# Antibody Fv designs against a MazG-like domain protein

Target, an NTP pyrophosphohydrolase MazG-like domain-containing protein (possibly one domain of it): MEIDKFQKLIEEMYLKKDAKRGLSKTFMWFTEEVGELSRALRENNKEALKKEFADVLAWLFTLASLSGIKMEETIDKYTAGCPVCSRIPCACKEE

Starting Fv: VH: QVQLVQSGAEVKKPGASVKVSCKAFGYTFTNSFIHWVRQAPGQGLEWVGWIHPNTGNTNYAQKFQGRVTMTRDTSISTAYMELSRLRSDDTAVYYCARGDNEIVALDIWGQGTMVTVSS VL: DIQMTQSPSSVSASVGDRVTIACRASESLVDTVNWYQQRPGKAPQLLIYADDNLYSGVPSRFSGSGSGTDFTLTINSLQPEDFATYYCQQTDDYPFTFGGGTKLEIK

The site comprised two largely helical stretches of the target, Gln7 to Lys25 and Ser65 to Lys70. Binder residues carry the prefix H: (heavy chain) or L: (light chain), and unprefixed residues belong to the target. Numbering is sequential along each chain and follows no antibody scheme.

In the starting complex, H:Phe33, H:Trp50 and H:His52 gathered around Leu15, CDR-H3 hydrogen-bonded to Leu23, Ser24 and Leu66, and CDR-L3 met Lys16 and Lys20. All structures and binding changes were computed predictions, not measurements. Each design was built on and compared with the baseline, the best design up to that point.

## CDR-L3 and CDR-H2 along the edges of the site

The design changing L:aspartate 92 to glutamate looked like neither a better nor a worse predicted binder than the starting Fv, which remained the baseline. Both residues hydrogen-bonded to Lys20 through their backbone, so side-chain length probably mattered little.

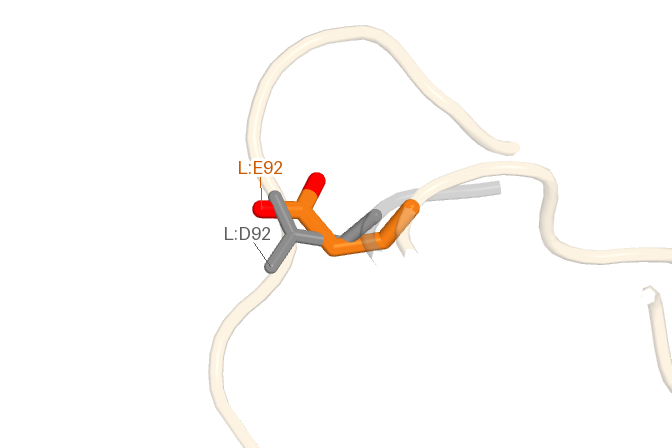
L:aspartate 92 to glutamate, with the old side chain gray and the new one orange; target residues, blue in close-ups, were too distant to draw here. Throughout, dashed lines are the polar contacts of just the one model drawn; only those that persist from model to model count as bonds in the text.

Predicted engagement of the target stayed about the same with H:asparagine 59 to threonine, and the substitution was not kept. One small polar residue replaced another and rested against Lys16 as before.

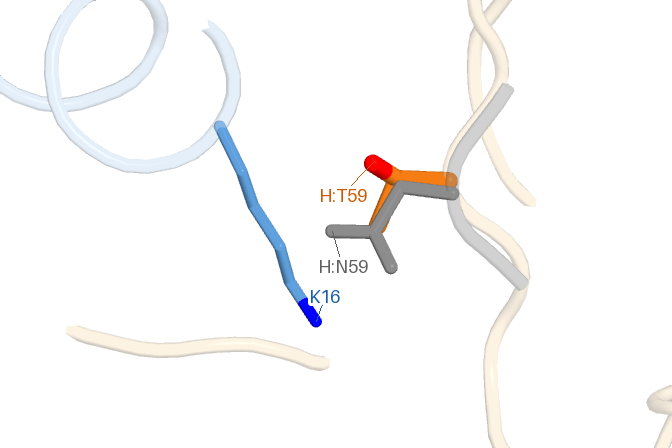
H:asparagine 59 to threonine, beside Lys16.

In the predictions, H:asparagine 54 to phenylalanine appeared to boost binding, and this design became the baseline. Asparagine had touched only Gly68, whereas the ring lay across Ser65, Gly68, Ile69 and Lys70. Neighboring H:Thr55 also gained contact with Leu15. A glycine leaves the backbone of a loop exposed, which plausibly gave the flat ring a good surface to cover.

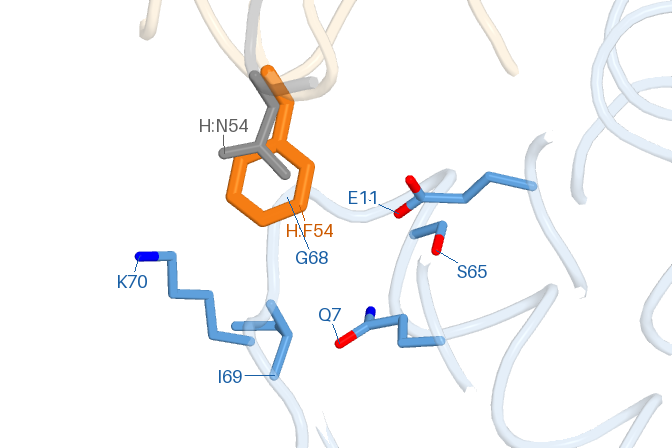
H:asparagine 54 to phenylalanine, with Ser65, Gly68, Ile69 and Lys70.

## Around Lys20 and Lys16

The design combining H:valine 104 to aspartate with L:aspartate 93 to tyrosine looked like a far worse predicted binder and was dropped. In the baseline, the valine had packed against Lys20 and the aspartate had formed a salt bridge with it. The variant could not be placed reliably on the target, so its contacts were unknown. Disruption around Lys20 was a likely cause, but neither substitution could be blamed alone.

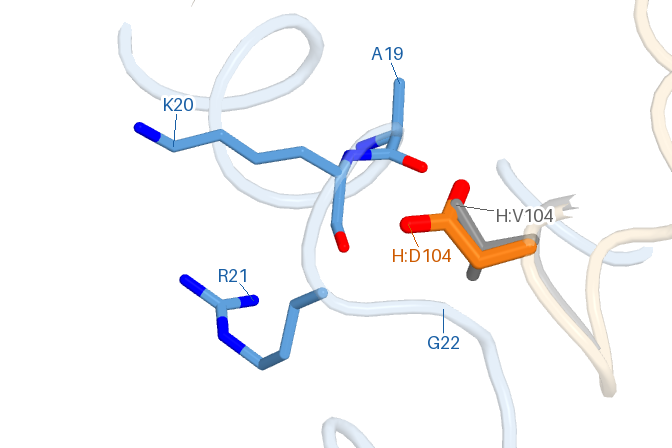
H:valine 104 to aspartate, laid onto the baseline pose near Ala19, Lys20, Arg21 and Gly22.

Modelled engagement held roughly steady with L:phenylalanine 96 to tyrosine, leaving the baseline in place. Either ring lay against Lys20. The added hydroxyl made no new bond to the target, and H:Val104 lost its contact with Lys20 at no evident cost.

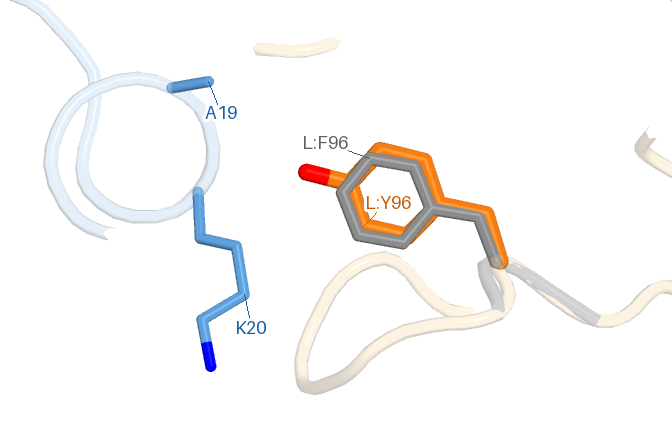
L:phenylalanine 96 to tyrosine, beside Ala19 and Lys20.

Changing H:asparagine 59 to methionine appeared neutral for predicted binding and was not carried forward. The longer, nonpolar side chain still touched only Lys16, while H:Val104 again lost contact with Lys20. Extra hydrophobic surface seemed to find no use here.

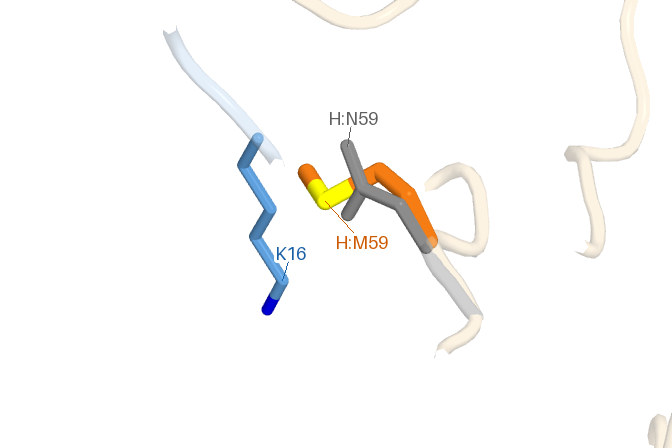
H:asparagine 59 to methionine, beside Lys16.

## The helix face from Glu11 to Ala19

The design with H:asparagine 57 to isoleucine looked like a better predicted binder and became the baseline, retaining H:Phe54. Isoleucine kept the contact with Leu15 and added one with Glu11. Its branched hydrocarbon probably suited the leucine and the aliphatic part of the glutamate better than a polar amide had.

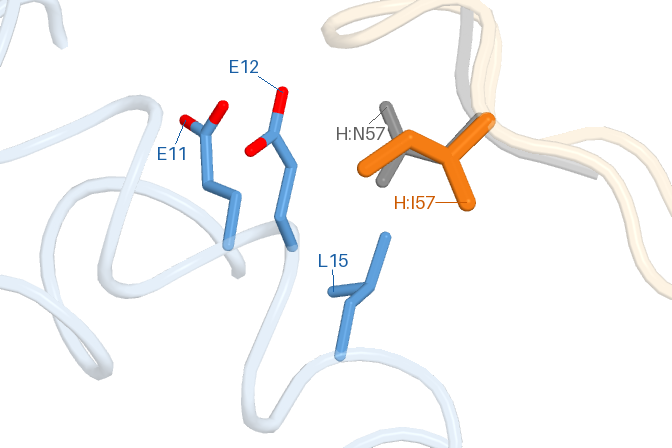
H:asparagine 57 to isoleucine, with Glu11, Glu12 and Leu15.

Computed engagement waned sharply with H:phenylalanine 33 to leucine, so phenylalanine stayed. The ring had spanned Leu15, Ala19 and Leu66, joining the two stretches of the site. Leucine only grazed Ala19, and H:Trp50 also lost contact with Leu15. Hydrophobicity alone seemed insufficient without the reach and breadth of the ring.

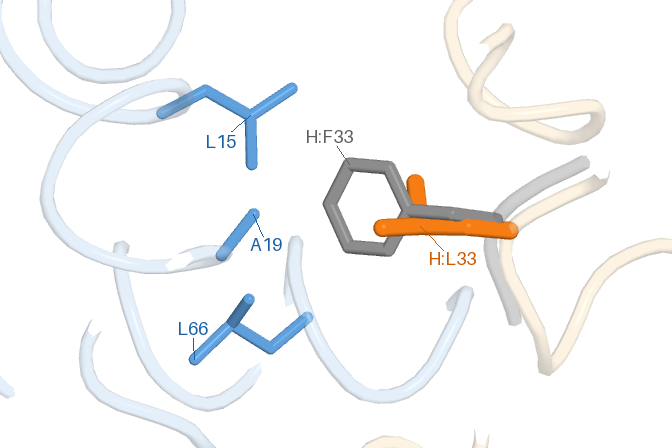
H:phenylalanine 33 to leucine, with Leu15, Ala19 and Leu66.

As modelled, L:tyrosine 94 to alanine appeared to compromise binding severely, and it was discarded. Tyrosine had packed against Lys16 and Lys20 and hydrogen-bonded to the Lys16 backbone. Alanine made no consistent target contact. Packing and hydrogen bond vanished together, so their separate worth remained unknown.

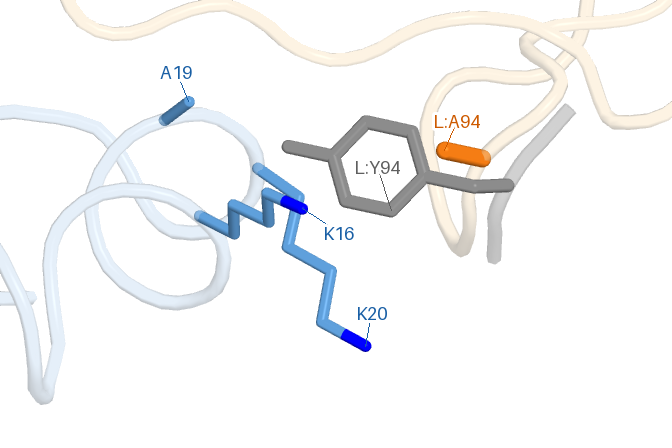
L:tyrosine 94 to alanine, with Lys16, Ala19 and Lys20.

The design with H:asparagine 59 to aspartate looked about equal to the baseline in predicted binding and was not adopted. Aspartate stayed against Lys16 and added a salt bridge to it, while H:Trp50 lost its Leu15 contact. That loss, or the cost of taking water away from the charges, may have offset the new bridge.

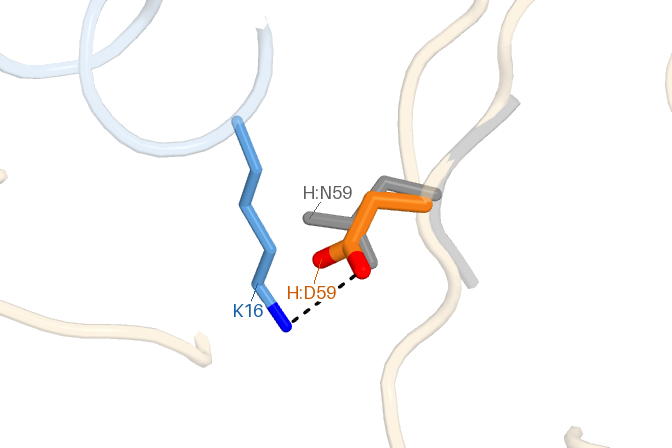
H:asparagine 59 to aspartate, beside Lys16.

Predicted engagement fell steeply with H:asparagine 59 to arginine, and the baseline stood. Asparagine had rested on Lys16, but the variant gave no dependable complex to inspect. Since threonine, methionine and aspartate had all been tolerated, a bulky positive group next to the lysine was the likely problem.

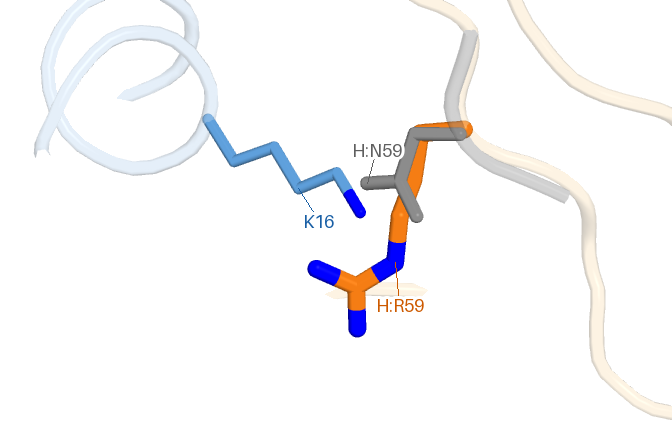
H:asparagine 59 to arginine, beside Lys16.

## The Gly68 loop and the stretch from Lys20 to Ser24

Together, H:phenylalanine 54 to leucine and H:asparagine 101 to glutamine appeared to weaken predicted binding greatly, and neither was kept. Leucine held Gly68 and Lys70 but lost Ser65 and Ile69. Glutamine preserved both hydrogen bonds, to the backbones of Leu23 and Leu66. Nearby, H:His52 gained a hydrogen bond to the Ser65 backbone, and H:Thr55 gained one to Glu11 while losing contact with Leu15. Reduced coverage of the loop may have contributed, but a cost from the longer glutamine could not be excluded.

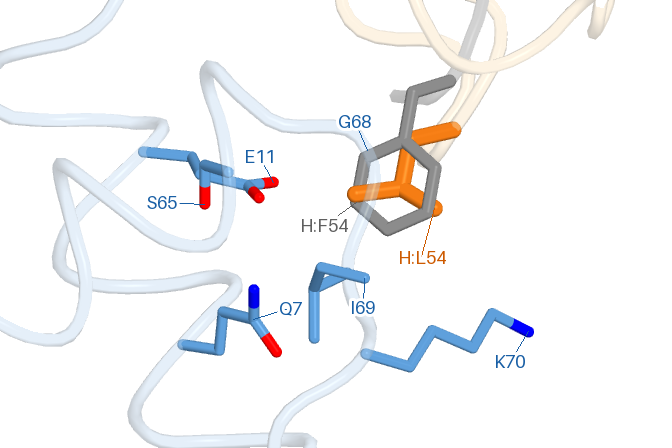
H:phenylalanine 54 to leucine, with Ser65, Gly68, Ile69 and Lys70.

The design with L:aspartate 93 to tryptophan looked like a much poorer predicted binder and was set aside. It removed the acid that had paired with Lys20, and no trustworthy binding pose emerged. Lost charge, added bulk or both could have been responsible, as they could in the earlier design with tyrosine here.

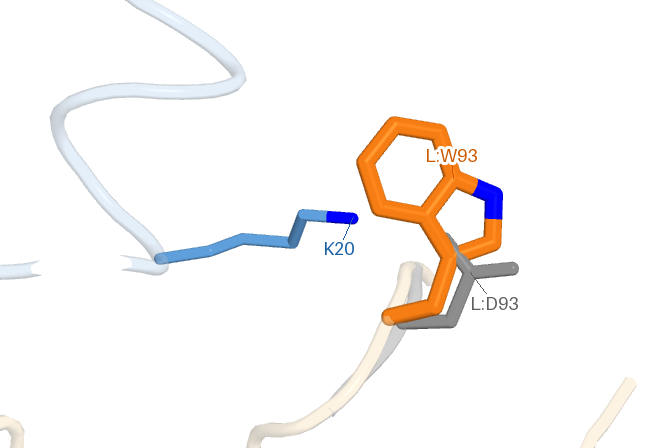
L:aspartate 93 to tryptophan, laid onto the baseline pose beside Lys20.

Modelled engagement waned with H:phenylalanine 54 to threonine, so the ring was retained. Threonine reached Gly68 and Lys70 but not Ser65 or Ile69. H:Thr55 lost its packing against Glu11 and Leu15, although H:His52 gained a hydrogen bond to the Ser65 backbone. Like asparagine and leucine, threonine seemed too small to cover this surface.

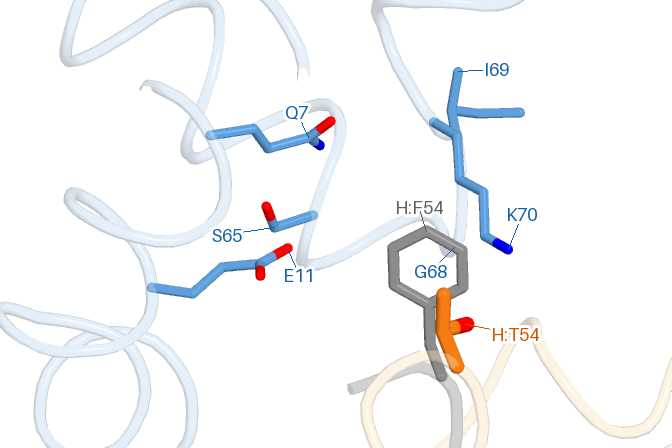
H:phenylalanine 54 to threonine, with Ser65, Gly68, Ile69 and Lys70.

Tried again on the baseline that now included H:Ile57, L:phenylalanine 96 to tyrosine appeared neutral for predicted binding and was not kept. The ring still met Lys20. H:Phe33 lost contact with Leu15, H:Val104 lost contact with Lys20, and L:Asp92 lost its backbone hydrogen bond to Lys20. The contacts did not explain why these losses cost so little.

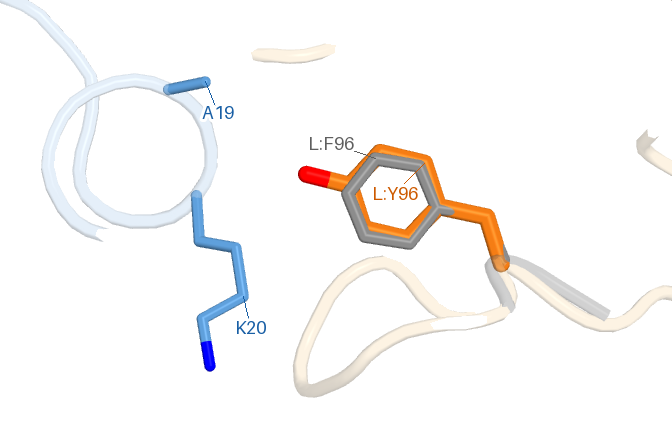
L:phenylalanine 96 to tyrosine, with Ala19 and Lys20.

With H:threonine 55 to serine and H:glutamate 102 to aspartate, predicted engagement intensified, and the pair entered the baseline. Serine kept the Glu11 contact, gave up Leu15 and formed a hydrogen bond from its own backbone to Lys8. The glutamate, hydrogen-bonded to Ser24 at the start, had only brushed Leu23 and Ser24 in the preceding baseline. Aspartate packed against Leu23 and hydrogen-bonded to both the backbone and side chain of Ser24. A shorter acid may have fitted this helix start better, though neither substitution was tested alone.

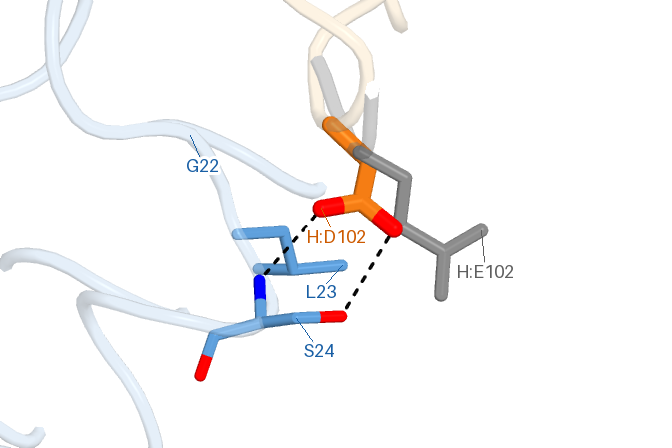
H:glutamate 102 to aspartate, with Gly22, Leu23 and Ser24.

## The whole interface

The best design carried H:Phe54, H:Ser55, H:Ile57 and H:Asp102, with the light chain unchanged. It was predicted to bind far better than the starting Fv, and its interface was modelled with confidence.

Final Fv: VH: QVQLVQSGAEVKKPGASVKVSCKAFGYTFTNSFIHWVRQAPGQGLEWVGWIHPFSGITNYAQKFQGRVTMTRDTSISTAYMELSRLRSDDTAVYYCARGDNDIVALDIWGQGTMVTVSS VL: DIQMTQSPSSVSASVGDRVTIACRASESLVDTVNWYQQRPGKAPQLLIYADDNLYSGVPSRFSGSGSGTDFTLTINSLQPEDFATYYCQQTDDYPFTFGGGTKLEIK

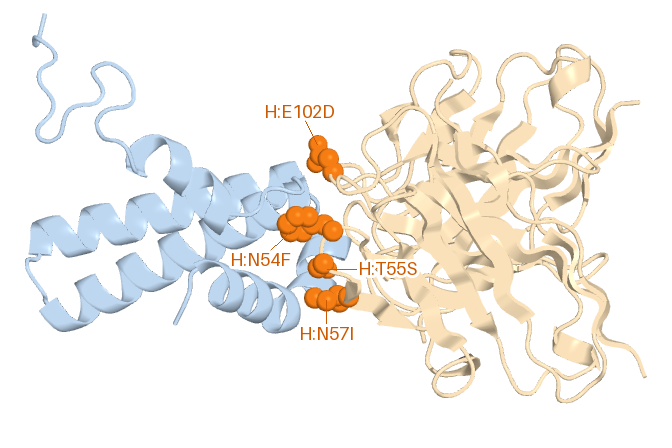
The final complex, with the target pale blue, the binder pale orange and side chains that differ from the start as orange spheres.

The predictions favored broad nonpolar coverage by the heavy chain: an aromatic ring at H:33 across Leu15, Ala19 and Leu66, another at H:54 over the Gly68 loop, and a branched hydrophobe at H:57 against Glu11 and Leu15. Serine at H:55 and aspartate at H:102 were favored as a pair. On the light chain, they favored aspartate at L:93 opposite Lys20 and tyrosine at L:94 against Lys16 and Lys20. H:Trp50, H:His52, H:Asn101 and H:Val104 also lined the interface but were never varied alone.

Conservative substitutions at L:92 and L:96 made little difference, and H:59 accepted small polar, nonpolar or acidic residues without gain. The predictions argued against shrinking the rings at H:33, H:54 or L:94, replacing the L:93 acid with a bulky aromatic, or placing arginine at H:59 beside Lys16.